# A helical minibinder against a DUF192 domain-containing protein

The binder covered a largely hydrophobic surface on a DUF192 domain-containing protein from Elusimicrobiota. A helical stretch and several loops of the target formed this patch, with aromatic side chains across it and arginines and a lysine among them. Every structure and binding outcome described here was predicted, not measured.

Target sequence: MKCTLKRTGEVLAKEVEIANTYFTRLKGLMFRRGLEPGKGLLLDPCPQIHTCFMRFNIDAVFFNKDGLVLYVAEQMKPWRFGRFVRGSRYTLELPGGTLAGRVKKGDEVLLS

Starting binder sequence: SREEEAEILEYLAEGGRADDEAEFVTRLAAVLAKFRGREESEEVNAEIKREAIEVAREVIRRSLEEQ

Predicted complex (target, then binder):
Amino acid sequence: MKCTLKRTGEVLAKEVEIANTYFTRLKGLMFRRGLEPGKGLLLDPCPQIHTCFMRFNIDAVFFNKDGLVLYVAEQMKPWRFGRFVRGSRYTLELPGGTLAGRVKKGDEVLLS
Amino acid sequence: SREEEAEILEYLAEGGRADDEAEFVTRLAAVLAKFRGREESEEVNAEIKREAIEVAREVIRRSLEEQ
Repeated sequence: MKCTLKRTGEVLAKEVEIANTYFTRLKGLMFRRGLEPGKGLLLDPCPQIHTCFMRFNIDAVFFNKDGLVLYVAEQMKPWRFGRFVRGSRYTLELPGGTLAGRVKKGDEVLLS
Repeated sequence: SREEEAEILEYLAEGGRADDEAEFVTRLAAVLAKFRGREESEEVNAEIKREAIEVAREVIRRSLEEQ
């Protein structure tokens, strides 16, 4: 599964892993040494994230069931308790620096 | 501290015992639930870190005692 920015066609992640159970959503990327460029983790459902026990920074895109981006956190450091994002169905976690300002609230993303 | 955090990360990352990971995740969820609705802040982050590390210590300690 991949995620693209609809406005430009840019691929945000080529290989998206899905975390759709209580355990996998909570574990997320904990303990991992990194996340390869082009990879991402989709948390479903997920209006709020944490970076407890993380070893690297992440970029996070929060969007609703229709793909509308509601909030973006770039370079989120380990040991952070993120904000609750009202209306968010999904959170896509990417290696820190992947977004580089390309995605803003109000943009649309496509999972395919 | 830093060395202790690294040891905890390696133990849990390598799986330890399957039951340890499941217990840890369950107890971490309880810690995070205490802070649901709280605004982001350095204080909240620090409190969560302290509690999360303590949960990890307890899970590891218990696992080692069972051997």

The binder had three helices. The first lay against target Phe31, Phe53 and Arg55, the second ran past target Phe23, Leu26 and Met30, and the third met target Phe53, Trp79 and Phe81. A script chose the swaps, all in the binder, and each variant was compared with the parent, the best design up to that step.

## Step 1: valine in place of Ile48

Ile48, in the third helix, packed against target Phe81. Shortening it left the modelled interaction essentially unchanged, and the parent stayed. Valine still reached the same ring, so the extra carbon of isoleucine appeared dispensable.

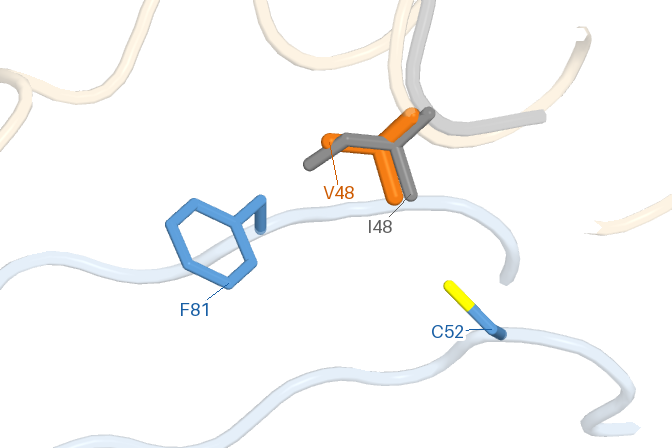
Valine in place of Ile48 near target Cys52 and Phe81, with the old side chain gray, the new one orange and target residues blue. The close-ups each come from a single predicted structure, whose polar contacts are dashed; the text follows the consensus of the predictions, so the two can differ.

## Step 2: phenylalanine in place of Leu12

In the first helix, Leu12 rested on target Phe31. The modelled interaction got stronger, and the variant became the parent. Phe12 kept the same partner, probably offering it a broader, aromatic face. Elsewhere, binder Glu5 gained packing and a hydrogen bond with target Trp79, while binder Ala13 and Ala52 lost some packing.

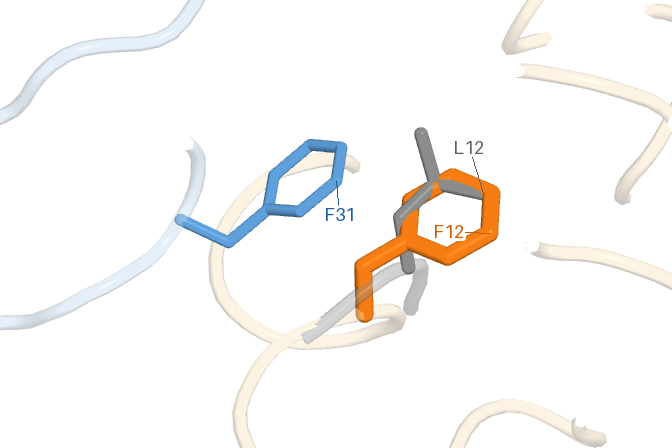
Phenylalanine in place of Leu12, beside target Phe31.

## Step 3: leucine in place of Ala22

Ala22, in the second helix, only grazed target Phe23. The swap was computed to be neutral and was not kept. Leucine did pack against that ring, but the added contact brought no evident benefit.

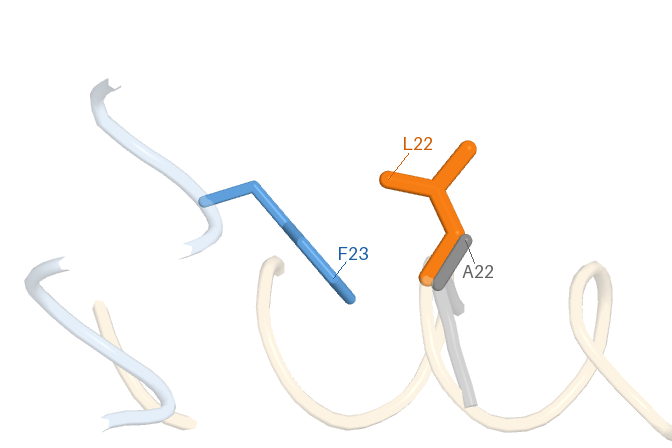
Leucine in place of Ala22, with target Phe23.

## Step 4: tyrosine in place of Glu40

From the loop before the third helix, Glu40 packed on target Phe81 and hydrogen-bonded to its backbone. Tyrosine weakened the modelled interaction and was discarded. It made only glancing contact with target Arg80 and Phe81, suggesting that a bulky ring fitted poorly where a slender polar chain had lain.

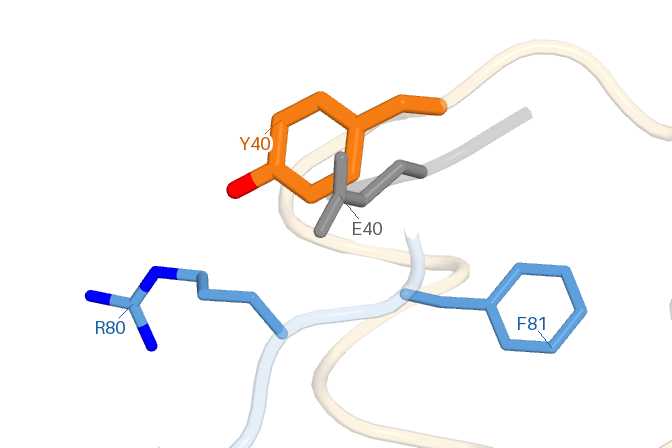
Tyrosine in place of Glu40, near target Arg80 and Phe81.

## Step 5: glutamate in place of Arg2, aspartate in place of Glu40, lysine in place of Leu64

Arg2 and Leu64, near the binder's ends, had no stable target contact, whereas Glu40 held target Phe81. The combination was computed to be strongly unfavorable, and the parent was retained. The variant could not be placed reliably on the target, so no contacts explained the loss and no single swap could be blamed.

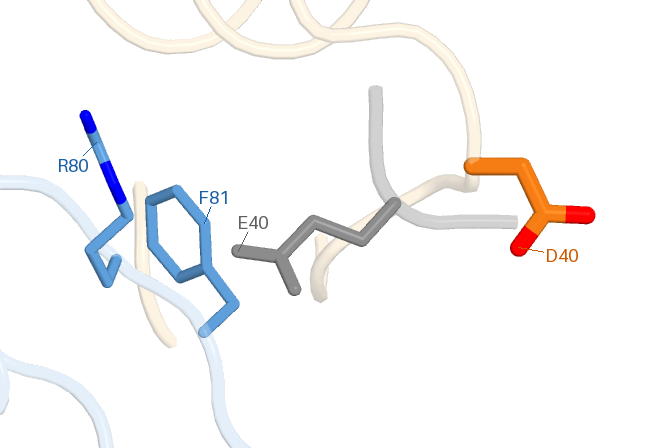
Aspartate in place of Glu40 near target Arg80 and Phe81, with the variant overlaid on the parent's pose.

## Step 6: methionine in place of Thr26

Thr26, in the second helix, made no lasting contact with the target. The modelled interaction held level, so threonine stayed. Methionine merely brushed target Phe23, probably burying too little surface to matter, although binder Phe24 picked up packing on target Met30.

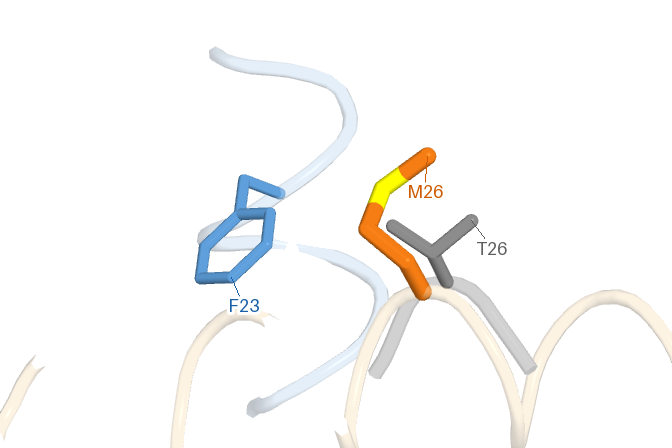
Methionine in place of Thr26, with target Phe23.

## Step 7: isoleucine in place of Leu28

Leu28, also in the second helix, packed against target Met30 and Cys52. This swap was computed to be unfavorable and was dropped. Isoleucine scarcely reached target Met30 and Phe53. It matches leucine in size but branches nearer the backbone, which likely drew its bulk away from the target.

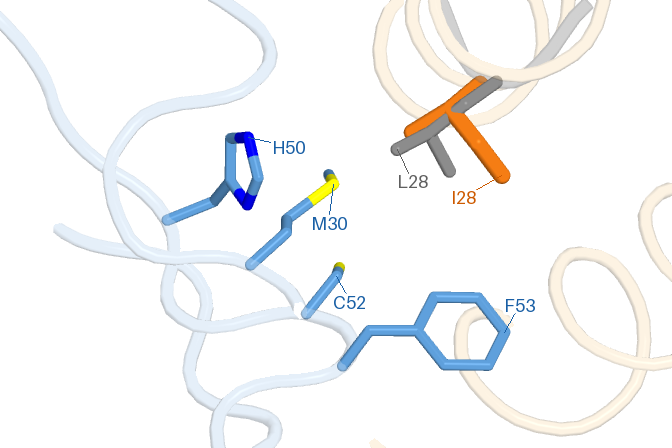
Isoleucine in place of Leu28, facing target Met30, His50, Cys52 and Phe53.

## Step 8: methionine in place of Val25, arginine in place of Lys49

Val25, in the second helix, touched target Phe23 and Leu26, and Lys49, in the third, lay on target Trp79. Together the swaps strengthened the modelled interaction, and both were carried forward. Met25 kept valine's partners and extended to target Lys27 and Met30, as a long, flexible side chain can on an uneven surface. Arg49 stayed on the tryptophan, and binder Ala52 regained target Phe53. This step alone could not divide the credit.

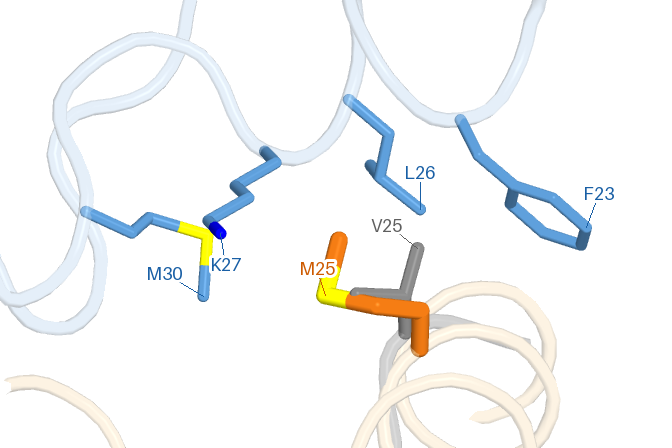
Methionine in place of Val25, among target Phe23, Leu26, Lys27 and Met30.

## Step 9: phenylalanine in place of Leu28

In the current parent, Leu28 packed only on target Met30. Phenylalanine was computed to be favorable, giving a new parent. Its ring spanned target Leu26, Met30, His50 and Cys52, apparently filling space that leucine had left open. Aromatic rings also pair well with the polarizable sulfur of methionine and cysteine.

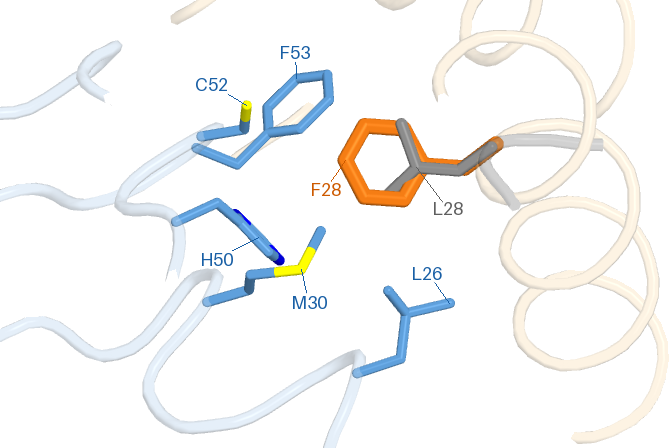
Phenylalanine in place of Leu28, with target Leu26, Met30, His50, Cys52 and Phe53.

## Step 10: glycine in place of Ala29

Ala29, in the second helix, lightly touched target Tyr22 and Leu26. Removing its methyl group made no clear difference to the modelled interaction, and alanine was retained. Glycine grazed the same residues, so the methyl probably contributed little. Contacts around target Trp79 to Phe81 rearranged, including loss of the hydrogen bond from binder Glu40.

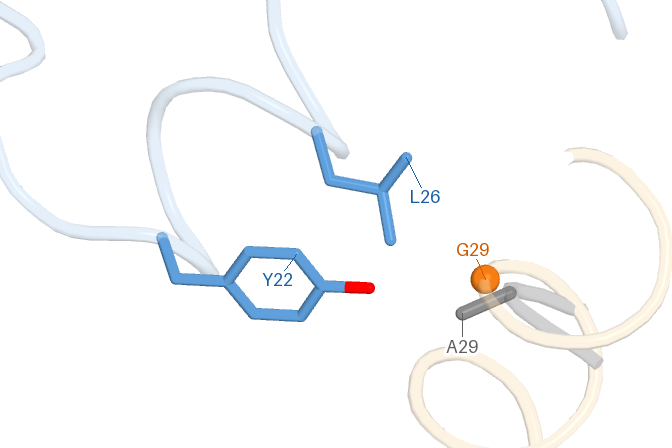
Glycine in place of Ala29, near target Tyr22 and Leu26.

## Step 11: leucine in place of Phe28, serine in place of Ala29

Phe28 lay across target Leu26, Met30, His50 and Cys52, while Ala29 skimmed target Tyr22 and Leu26. The modelled interaction got much weaker, and neither swap was kept. Leucine held only target Met30, and serine hydrogen-bonded to target Tyr22. Given step 9, losing the ring probably explained at least part of the drop, though serine's own effect was not isolated.

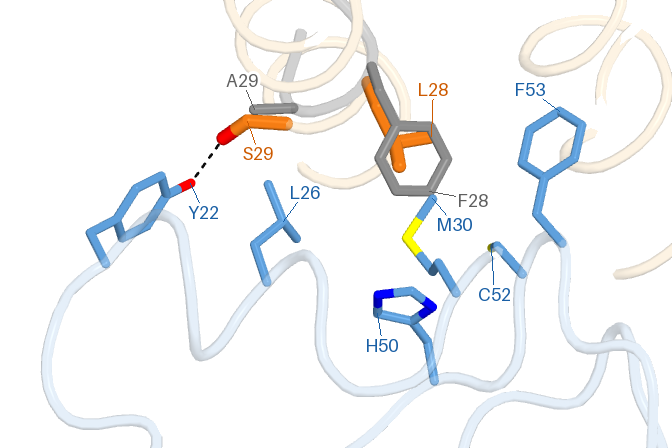
Leucine in place of Phe28 and serine in place of Ala29, with target Tyr22, Leu26, Met30, His50, Cys52 and Phe53.

## Step 12: glutamine in place of both Glu21 and Glu40

Glu21, in the second helix, formed a salt bridge with target Lys27, and Glu40 bonded to the backbone of target Phe81. The pair was computed to be neutral, leaving the parent in place. Gln21 hydrogen-bonded to the lysine, while Gln40 lost the backbone bond and kept only faint contacts. Neither charge seemed essential, and the tyrosine result in step 4 probably reflected more than a lost hydrogen bond.

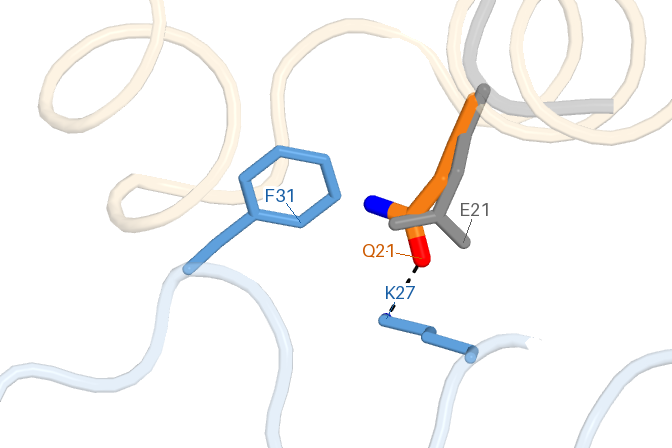
Glutamine in place of Glu21, near target Lys27 and Phe31.

## Step 13: histidine in place of Phe12, alanine in place of Leu32

Phe12 packed on target Phe31, and Leu32, in the second helix, on target Phe81. These swaps were computed to be highly unfavorable and were rejected. Histidine still met Phe31, but with a smaller, more polar ring, and alanine hardly reached target Leu26 or Phe81. Binder Glu10 also lost its salt bridge to target Arg55. Reduced hydrophobic burial at either position, or both, was a plausible cause.

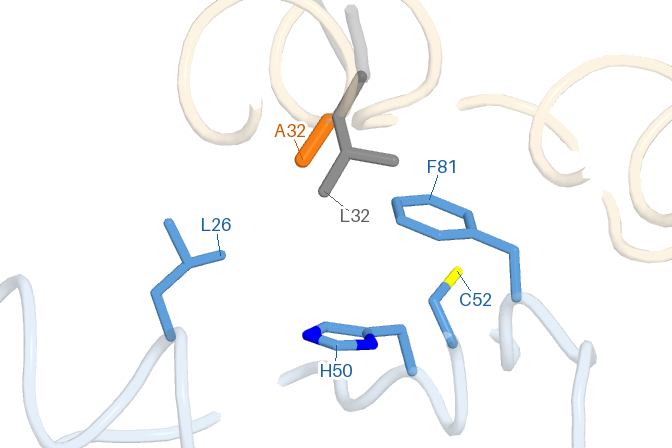
Alanine in place of Leu32, with target Leu26, His50, Cys52 and Phe81.

## Step 14: aspartate in place of Glu39

The loop residue Glu39 had no persistent target partner. The modelled interaction stayed about the same, and the swap was not adopted. Aspartate preserved the charge and likewise remained clear of the target.

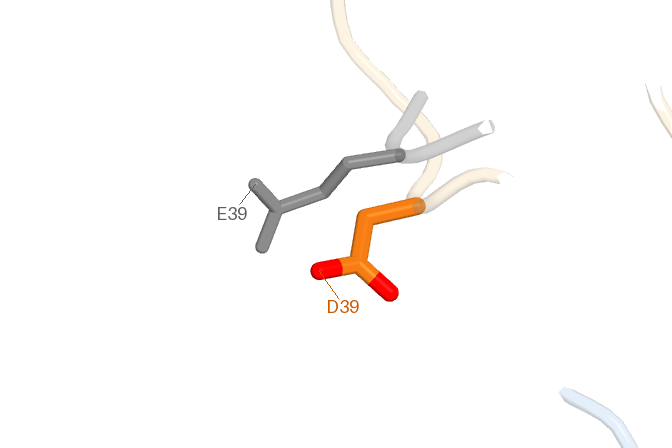
Aspartate in place of Glu39, with no target residue close enough to be drawn.

## Step 15: isoleucine in place of Glu21, aspartate in place of Asn45

Glu21 paired with target Lys27. Asn45, in the third helix, packed on target Phe81 and hydrogen-bonded to the backbone of target Trp79. No appreciable change in the modelled interaction followed, so the parent stood. Ile21 gave up the salt bridge and just brushed target Phe23. Asp45 formed a salt bridge with target Arg80 and bonded to the Phe81 backbone. The changes may have cancelled, or each may have mattered little.

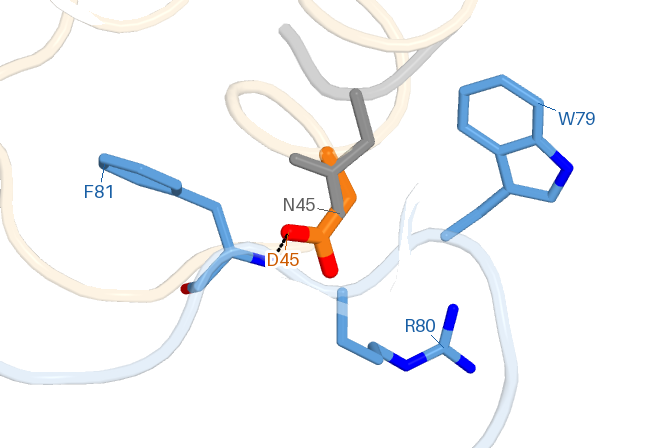
Aspartate in place of Asn45, beside target Trp79, Arg80 and Phe81.

## Step 16: lysine in place of Arg49

Arg49 rested on target Trp79. Restoring lysine was computed to be neutral, and arginine remained. Lysine packed on the same ring, so either long, positively charged side chain seemed to serve. This pointed to Met25 as the likely source of the gain in step 8.

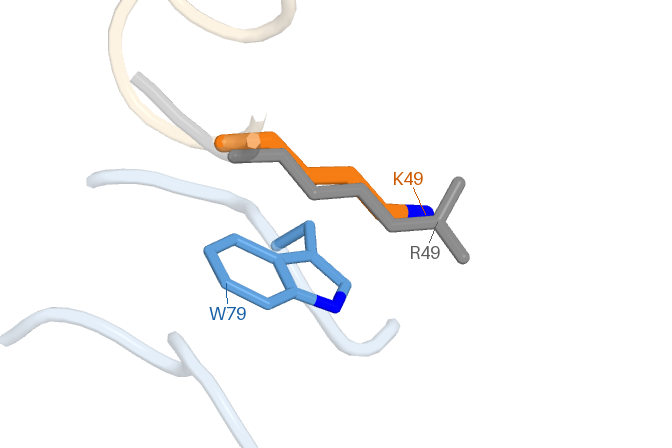
Lysine in place of Arg49, against target Trp79.

## Step 17: aspartate in place of Ala13, lysine in place of Glu21, tyrosine in place of Ile53

Ala13, in the first helix, grazed target Phe31 and Arg55, and Glu21 paired with target Lys27. Binder Ile53, in the third helix, packed on target Phe53. The modelled interaction got stronger, and all three swaps entered the parent. Asp13 packed on target Phe31, Lys21 had no regular target contact, and Tyr53 bridged target Phe53 and Trp79. Binder Phe28 also reached target Phe53, while binder Glu5 and Ile8 lost their contacts. Wider aromatic packing may have helped, as may an acid near the target's arginines, but no swap was tested alone.

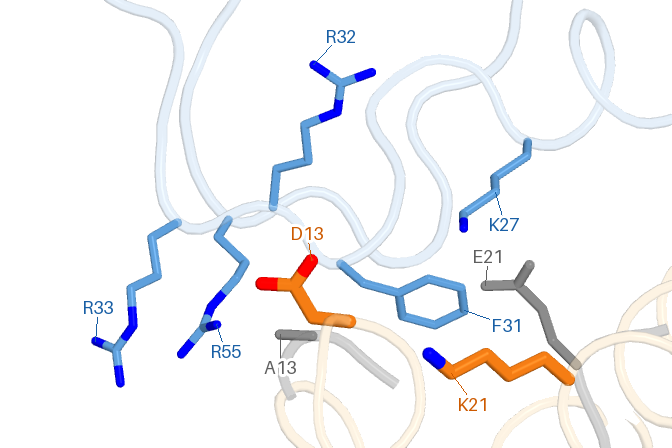
Aspartate in place of Ala13 and lysine in place of Glu21, with target Lys27, Phe31, Arg32, Arg33 and Arg55.

## Step 18: aspartate in place of Glu39, lysine in place of Asn45

Glu39 stood clear of the target, whereas Asn45 contacted target Phe81 and the backbone of target Trp79. The modelled interaction was little altered, and the parent was kept. Asp39 and Lys45 both packed on target Phe81, but the lysine lost the hydrogen bond and brought its positive charge near target Arg80. Any repulsion was apparently small or offset.

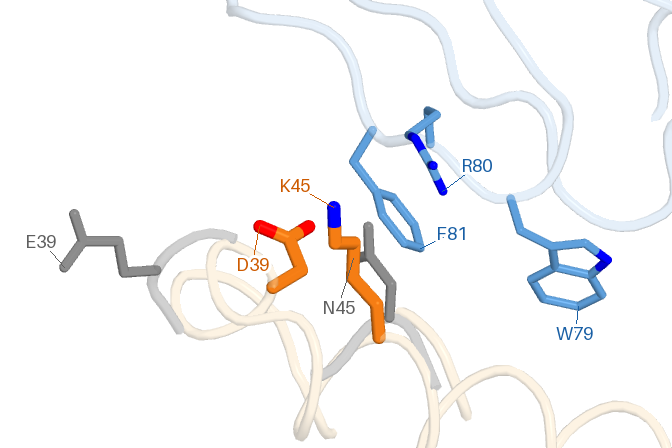
Lysine in place of Asn45 and aspartate in place of Glu39, near target Trp79, Arg80 and Phe81.

## The final design

The best design came from step 17 and differed from the start by Phe12, Asp13, Lys21, Met25, Phe28, Arg49 and Tyr53. Its modelled interaction was far stronger than the starting binder's, and its interface was predicted with confidence.

Final binder sequence: SREEEAEILEYFDEGGRADDKAEFMTRFAAVLAKFRGREESEEVNAEIRREAYEVAREVIRRSLEEQ

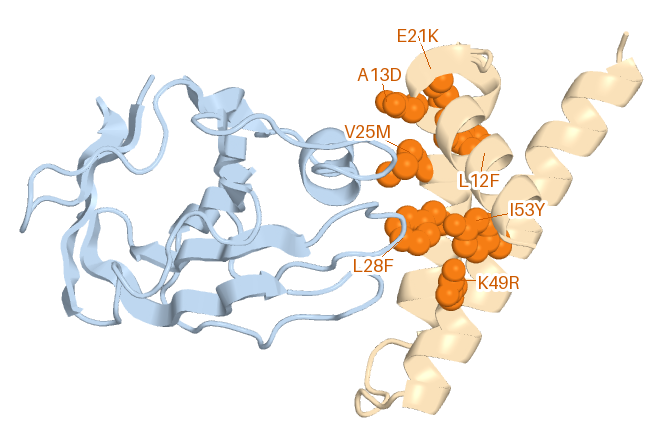
The whole final complex, with the target pale blue, the binder pale orange and side chains that differ from the start as orange spheres.

## What the predictions favored on this target

The predictions favored large hydrophobic side chains that fitted the patch. The best-supported binder choices were phenylalanine at 12, against target Phe31, phenylalanine at 28, over target Leu26, Met30, His50, Cys52 and Phe53, and probably methionine at 25, reaching from target Phe23 to Met30. Tyrosine at binder position 53, across target Phe53 and Trp79, belonged to a favorable combination.

Binder Leu9 and Phe24 also packed on target Phe31 and Phe53, and binder Glu10 paired with target Arg33 and Arg55, though none was varied. Target Phe81 was covered by binder Leu32 and Ile48, with valine tolerated at 48, and target Trp79 accepted arginine or lysine at binder position 49. Charge at binder positions 21 and 45 appeared flexible in the combinations tried, and added bulk at 22 or 26 brought no predicted gain.

The predictions argued against leucine or isoleucine at binder position 28, tyrosine at 40, and histidine at 12 combined with alanine at 32. They also disfavored the joint introduction of Glu2, Asp40 and Lys64 into the binder, for reasons that remained unresolved.